Mutating a helical minibinder against phosphohistidine phosphatase SixA

Target, bacterial phosphohistidine phosphatase SixA: MTGLTLQGARGWATWLETPSAARLAPVTSSDPLSQPDDDRASASGEGARTLVLMRHARAEDAAASDSLRQLSSSGRRDAAAAGRWLAARGLRPDHALVSSAVRTHQTWEQVCVGAGWSLEPQLDRGMYEAGTEAALDLVRLVRSEVSTLVVVGHNPTVGTLAQLLDDGEGDQEASMGLLSGYPTAAITVYAVATAWADLGEQTATLRAHHVARA

Starting binder: MSLKERIIAFLKRAREYARGANADMIDRQINVLENSDLSDLRLEKMKHLAEQVGEQVAEKAAERAAAQ

In silico complex, binder last:
Amino acid sequence: MTGLTLQGARGWATWLETPSAARLAPVTSSDPLSQPDDDRASASGEGARTLVLMRHARAEDAAASDSLRQLSSSGRRDAAAAGRWLAARGLRPDHALVSSAVRTHQTWEQVCVGAGWSLEPQLDRGMYEAGTEAALDLVRLVRSEVSTLVVVGHNPTVGTLAQLLDDGEGDQEASMGLLSGYPTAAITVYAVATAWADLGEQTATLRAHHVARA
Amino acid sequence: MSLKERIIAFLKRAREYARGANADMIDRQINVLENSDLSDLRLEKMKHLAEQVGEQVAEKAAERAAAQ
């Protein structure tokens, strides 16, 4: 009695990969490949890791140089709201990797105010103008003992990294939010089953997406 | 047809069978595709999301048919 297959709908789910010249009867090819998860990969059980990526909050346009641009008053409020949101989710980082620009540092400071955290950030000059590959390499250097990492950076790098890390198996609402862009004070939260050194394309599971606004 | 157009066509077909949250998700995905200029990376992510909701629609439609 079960086992009725809606061939049209199921076939539609897979037709995007089919050449347009191939017309086929709806096929429920039972290729439900569960990844062979069985016998290996026990390795990834060593303490779930959490990655939080964040773009700095809104900054003033004028400054002596770009790296010295400060958060606007609304940007400070938004960053504090981001901190409250993160704390409300029960997140408590044990490390923060923050670009050395004033606006990313100030974002971190206000996040800590809002969250009630007192964690000193690792300020990193390399993050300031890093491309995506360089930023990922900096994250890979984080000590293996860190369980919850916050990274505060800049677009387009942090927004691209947010997309690249996503394995597609996470929260659908968060995934939709991520596709709309990565505005100031955007936040993505990932579960990371790998060591930091093994972080790469499609190795993190998206758990939440938020754009902080006070 | 471009990849973007193929995803939209797929979603429109899936929409005919979708109800509730799945229908809402399809409508949002079509809106993003029609009103945003997506990079290749984001378009591939969109393709994956469309496939997921299509599978959910197929599962729900099969459940409805079995319940009748």
């Amino acid at each position: 009695m079960t086992g009725l297959t809606l061939q049209g709908a199921r076939g539609w789910a897979t037709w995007l990969e089919t050449p347009s010249a191939a017309r086929l009867a709806p096929v429920t090819s039972s290729d439900p490949l569960s990844q062979p998860d069985d016998d290996r990969a026990s390795a990834s059980g060593e303490g779930a890791r959490t990655l939080v990526l964040m773009r700095h909050a809104r900054a003033e346009d004028a400054a002596a140089s770009d790296s010295l641009r400060q958060l606007s008053s609304s940007g400070r409020r938004d960053a504090a709201a981001a901190g409250r949101w993160l704390a409300a989710r029960g997140l408590r980082p044990d490390h923060a990797l923050v670009s050395s620009a004033v606006r990313t540092h100030q974002t971190w400071e206000q996040v800590c105010v809002g969250a009630g955290w007192s964690l000193e950030p690792q300020l990193d000059r390399g993050m300031y103008e890093a491309g995506t590959e360089a930023a990922l390499d900096l994250v890979r250097l984080v000590r293996s003992e860190v369980s919850t990492l916050v990274v505060v950076g800049h677009n387009p790098t942090v927004g691209t990294l947010a997309q690249l890390l996503d394995d597609g198996e996470g929260d659908q609402e968060a995934s939709m939010g991520l596709l709309s862009g990565y505005p100031t004070a955007a936040i993505t939260v990932y579960a990371v089953a790998t060591a930091w050194a093994d972080l790469g394309e499609q190795t993190a599971t998206l758990r939440a997406h938020h754009v902080a606004r006070a | 047809m471009s990849l973007k157009e193929r995803i939209i066509a797929f979603l429109k077909r899936a929409r005919e069978y979708a109800r509730g949250a799945n229908a809402d998700m399809i409508d949002r995905q079509i809106n993003v595709l029609e009103n945003s200029d997506l990079s290749d990376l984001r378009l591939e992510k969109m393709k994956h999301l469309a496939e997921q909701v299509g599978e959910q629609v197929a599962e729900k439609a099969a459940e409805r048919a079995a319940a009748q």

All structures and binding outcomes described here were computed, and none was measured by experiment.

1. All told, the E16V/L49M/Q52H variant was predicted to bind more weakly than the starting design, which remained the incumbent. In binder helix 3, L49 had rested against target S175 and L179, and Q52 had hydrogen-bonded to the backbone of target G168, while E16 in helix 1 had no stable contact. The variant could not be placed reliably on the target. Disturbing either helix 3 contact could explain the decline.

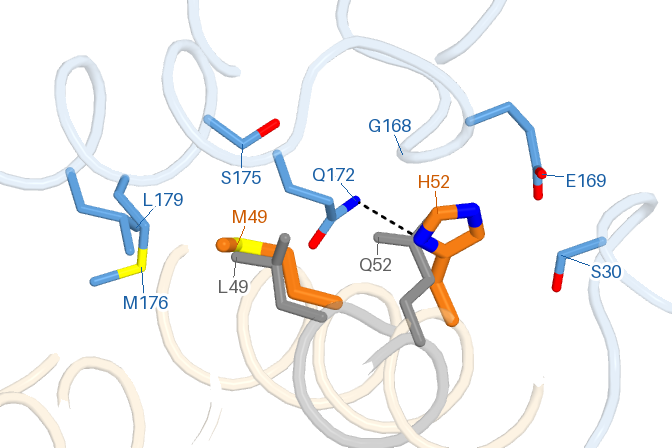
L49M/Q52H near target G168, S175 and L179, with old side chains in gray, new ones in orange and target residues in blue. Only one of the repeated predictions is pictured each time, with dashes for its possible hydrogen bonds; the text goes by what most predictions agree on, which may be fewer bonds.

2. There was reason to expect that I7P/R13E/L41F made binding weaker, and it was discarded. Of these binder residues, only L41 in helix 3 had made steady contact, with target Q163 and L164, and no dependable model of the new complex emerged. Phenylalanine may have fitted that site poorly, but proline, which lacks a backbone amide hydrogen, could equally have disrupted helix 1.

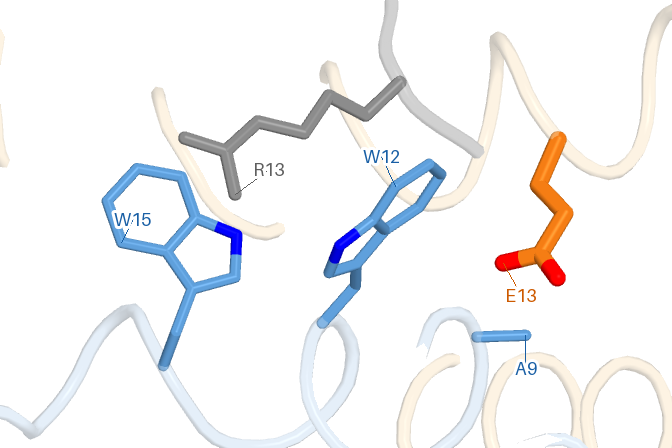
R13E near target A9, W12 and W15, with the variant superimposed on the incumbent's pose.

3. Given A62E, the variant was expected to roughly equal the incumbent in binding, so the starting design stayed. Binder A62, in helix 3, had no lasting contact with the target. The variant's placement was uncertain, leaving no evidence that glutamate found a partner in this background.

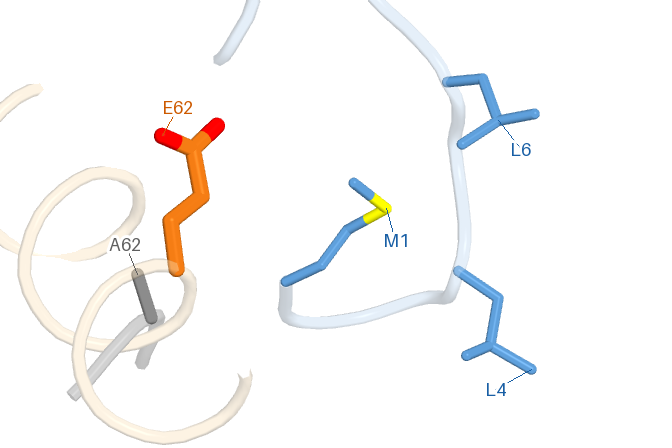
A62E with target M1, L4 and L6.

4. When the binder took on Y17M/Q29Y/E55K, its predicted engagement was impaired, and the incumbent stood. Binder Y17 had grazed target W12, Q29 in helix 2 had lain against target M176, and E55 in helix 3 had no steady partner. A bulky tyrosine might have crowded M176, but the modeled complex was too uncertain to single out any mutation.

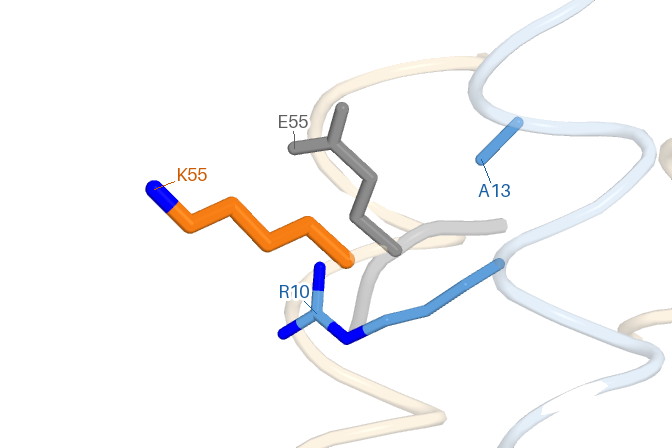
E55K with target R10 and A13.

5. Overall, R28I/V32A/E55M was predicted to bind more weakly and was dropped. In binder helix 2, R28 had formed a salt bridge with target E173 and leaned on target M176, which V32 only brushed. The new contacts could not be established. Isoleucine cannot form a salt bridge, however, and alanine offers less nonpolar surface than valine, so either change may have contributed.

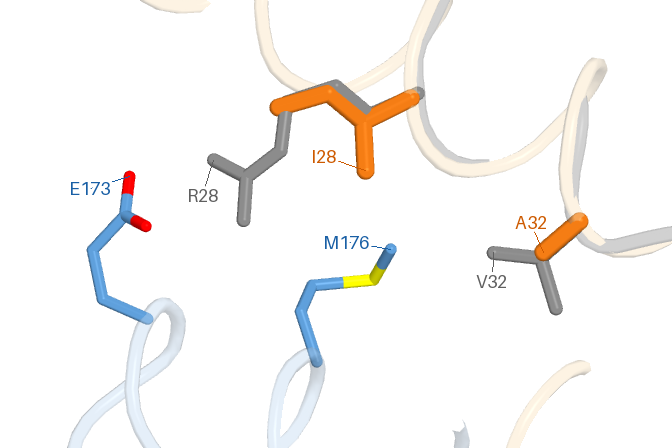
R28I/V32A beside target E173 and M176, with the variant superimposed on the incumbent's pose.

6. There were grounds to expect that I7M/R13A/A58M made binding stronger, and this variant became the incumbent. In binder helix 1, M7 reached target L16, where isoleucine had made no steady contact, while position 13 remained unengaged. In helix 3, M58 packed against target A9 and W12, whereas alanine had only skimmed A9. The binder also shifted, bringing its L49 against target M176. Long, flexible methionines plausibly suited the nonpolar residues near the target's N-terminus, although no single mutation could be credited.

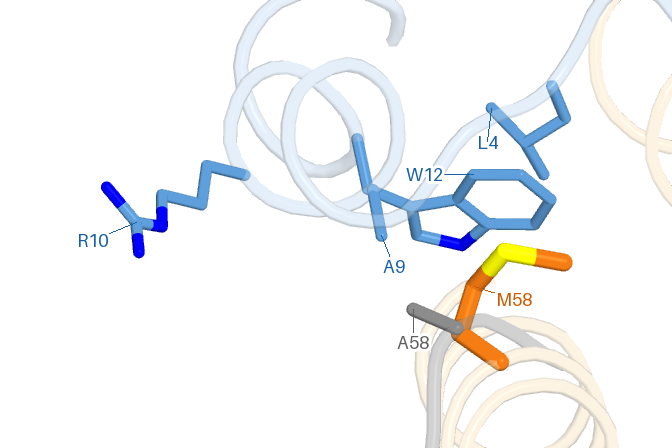
A58M among target L4, A9, R10 and W12.

7. With A14M/E51N/Q52N, the variant was expected to fall far short of the incumbent in binding and was rejected. Binder A14 had no regular contact, but in helix 3, E51 had touched target L16 and Q52 had bonded to the backbone of target G168. Asparagine is shorter than both residues and may have failed to span those distances, though there was no trustworthy structure to confirm it.

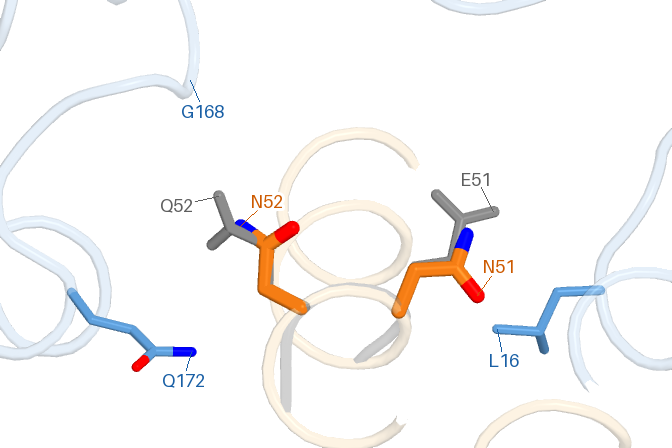
E51N/Q52N near target L16, G168 and Q172, with the variant overlaid on the incumbent's pose.

8. Once the binder took on V32L/H48K, its predicted engagement was greatly enhanced, and both mutations were carried forward. In helix 2, L32 packed against target M176 and L179, where valine had scarcely reached M176. In helix 3, K48 lost the histidine's hydrogen bond to the backbone of target G168, but stayed against that residue and gained a salt bridge with target E169. Elsewhere, binder R42 gained a hydrogen bond to the backbone of target L179, and binder L49 exchanged target L179 for Q172. Fuller nonpolar packing and a positive charge beside an acidic loop were both plausible causes, and their shares could not be separated.

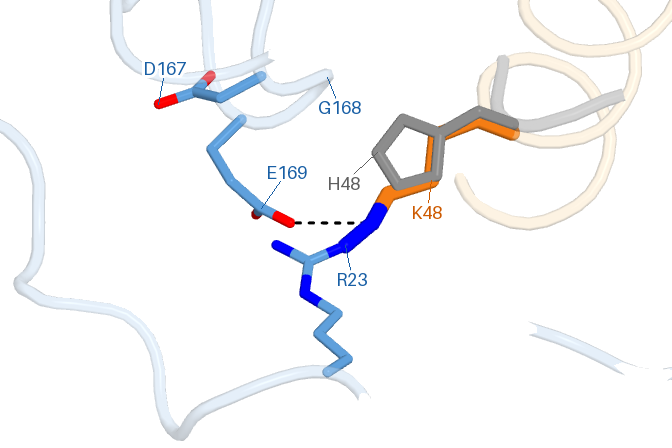
H48K beside target D167, G168 and E169.

9. On balance, adding A62E to this incumbent gave a variant predicted to bind far more strongly, and it was adopted. Binder E62 rested against target T5, where alanine had no stable contact. In addition, binder A13 met target W12, and binder K48 gained a hydrogen bond to the backbone of target D167. The same mutation had made little difference in variant 3, so its value depended on the background. Perhaps the intervening mutations had positioned helix 3 so that the longer side chain could reach the target.

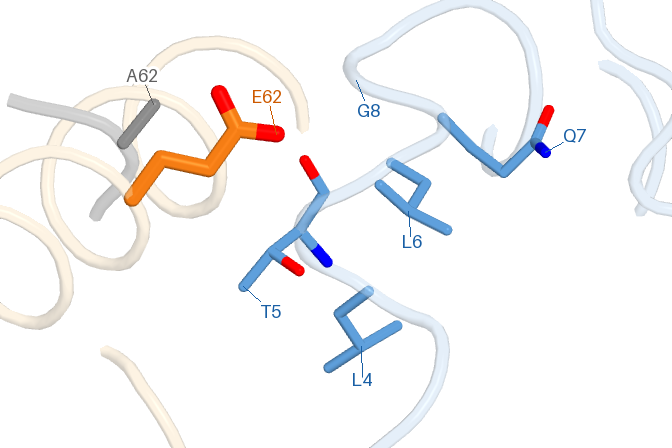
A62E alongside the target segment from L4 to G8, including T5.

10. There was reason to expect that M46Y/M58W made binding much weaker, and the incumbent was kept. In binder helix 3, M46 had contacted target L179, and M58 had by now settled against target L4, G8 and W12. The variant had no reliable binding orientation. Rigid aromatic rings may have been too large for one or both sites that flexible methionine had filled.

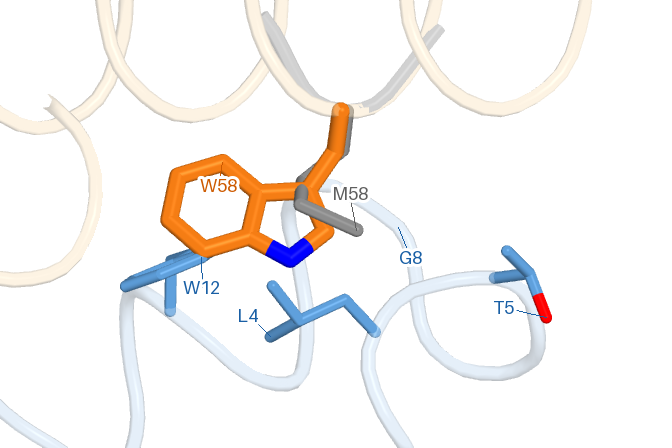
M58W near target L4, G8 and W12, with the variant overlaid on the incumbent's pose.

11. Given F10K/Y17I/Q56E, the variant was expected to bind far less well than the incumbent and was set aside. In binder helix 1, F10 had covered target W12, W15 and L16, whereas lysine retained only W15, and I17 lost the tyrosine's contact with target L4. In helix 3, the hydrogen bond from Q56 to target Q172 dwindled to a glancing contact. The binder shifted, separating its R6, A13 and R28 from target P19, W12 and M176, respectively. Removing aromatic rings from a nonpolar patch probably hurt, as may the lost hydrogen bond.

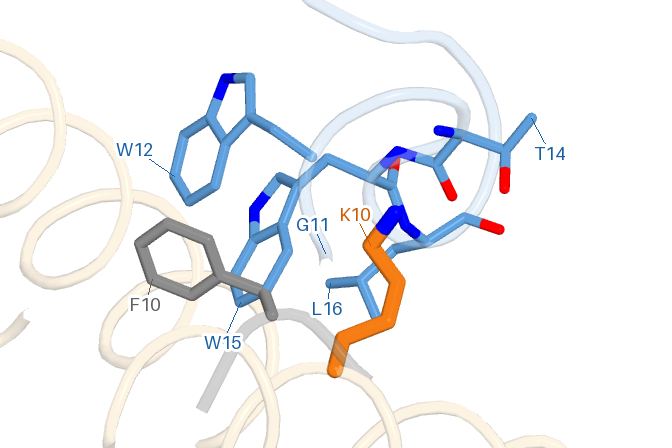
F10K with target W12, W15 and L16.

12. With R42F/K48R/Q56H in the binder, predicted engagement was severely impaired, and none of these helix 3 mutations was retained. R42 had packed against target Q163 and L179 and bonded to the L179 backbone, K48 had engaged the target loop from D167 to E169, and Q56 had bonded to target Q172. The new arrangement was unresolved. Phenylalanine cannot supply a side-chain hydrogen bond, which suggested one cause. Arginine preserved the charge at position 48, but its own effect remained unknown.

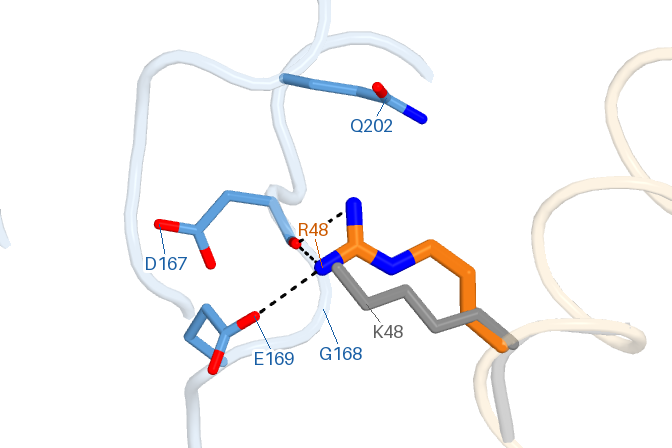
K48R with target D167, G168, E169 and Q202.

13. All told, the Q29F/E51D variant was predicted to bind much more weakly, leaving the incumbent in place. Binder F29 contacted target M176, as glutamine had. Binder E51 had lain against target L16, close to the like charge of target E17, while the shorter aspartate only grazed target A13 and L16. The binder moved, and its R6, L32 and R42 lost their packing against target P19, M176 and L179, respectively. The penalty may have come from this wider displacement, which either mutation could have triggered.

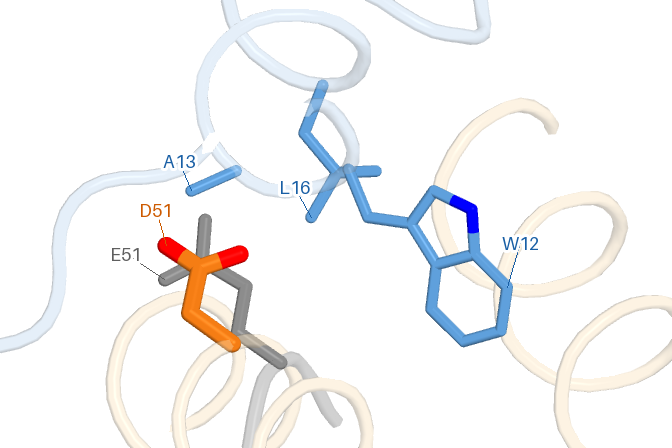
E51D near target W12, A13 and L16.

14. There were grounds to expect that L32A/L41M/K48I made binding far weaker, and it was discarded. Binder L32 had nestled against target M176, L179 and S180, and binder L41 against target Q163 and L164. Although the variant could not be positioned with confidence, alanine would shrink the first of these patches, and isoleucine could make neither the salt bridge nor the hydrogen bond of K48. This reading agreed with variant 8, again without separating positions 32 and 48.

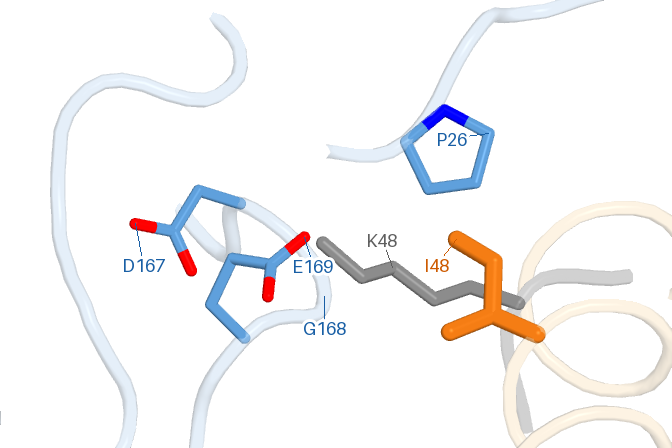
K48I beside target D167, G168 and E169.

15. Given A9E/E51M, the variant was expected to fall well below the incumbent in binding and was not kept. Binder position 9, in helix 1, traded a marginal contact with target W15 for one with target L4. M51 removed the like-charge pairing and packed against target A13, L16 and E17, which looked favorable and did not explain the result. The binder shifted, however, and its R6, A13 and M25 parted from target P19, W12 and E173, respectively, possibly outweighing any local gain.

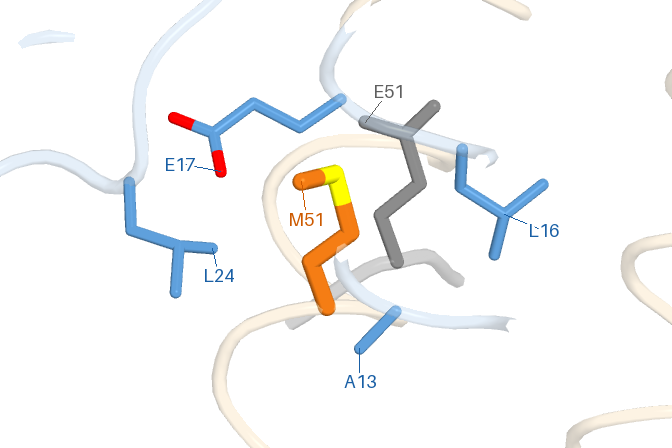
E51M among target A13, L16, E17 and L24.

16. When the binder took on M7I/L11A/K47A, its predicted engagement was enhanced, and the variant became the incumbent. M7 in helix 1 and K47 in helix 3 had both touched target L16, but their replacements made no steady contact, and position 11 made none before or after. The binder shifted so that its M46 gained target M176, while its R6 lost target P19 and its F10 lost target W15 and L16. These changes, mostly losses, did not readily explain the improvement, although a better seat against M176 was possible. The return to isoleucine showed that the M7 contact from variant 6 was dispensable here.

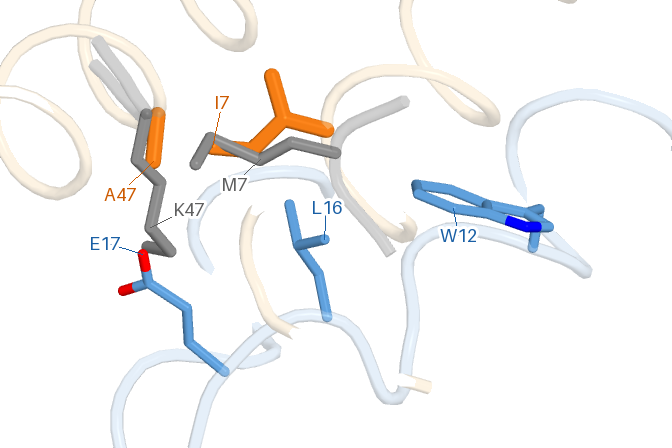
M7I/K47A near target W12, L16 and E17.

Variant 16 was the best design overall, with a confidently modeled interface and far stronger predicted binding than the starting design. It carried L11A/R13A/V32L/K47A/H48K/A58M/A62E.

Final binder: MSLKERIIAFAKAAREYARGANADMIDRQINLLENSDLSDLRLEKMAKLAEQVGEQVMEKAEERAAAQ

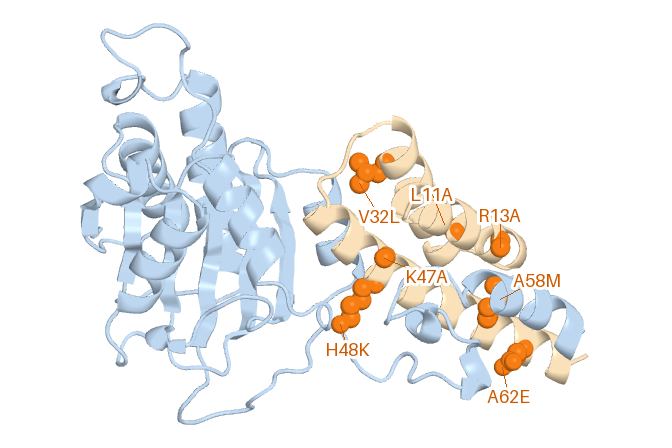
The final complex, with the target in pale blue, the binder in pale orange and side chains that differ from the start as orange spheres.

The predictions favored a binder whose helices 2 and 3 covered the target surface from Q163 to S180. At its nonpolar center, target M176 and L179 were served by sizable aliphatic side chains, binder L32 and M46, with M25, Q29 and L49 also surrounding M176 and L41 covering target Q163 and L164. The acidic edge was matched by positive charges, binder R28 for target E173 and binder K48 for target E169. Long hydrogen-bond donors, binder R42, K45, K48 and Q52, reached the target backbone, and binder Q56 paired with target Q172. Toward the target's N-terminus, the favored design kept an aromatic F10 against target W12 and carried M58 and E62, the last helping only after other changes were in place.

The predictions disfavored variants that put aromatic rings at binder positions 29, 41, 42, 46 or 58, removed the positive charge at 28 or 48, shortened 32, 51 or 52, replaced F10 with lysine, or introduced proline into helix 1. Each of these changes was accompanied by other mutations, so each remained a caution rather than an isolated effect.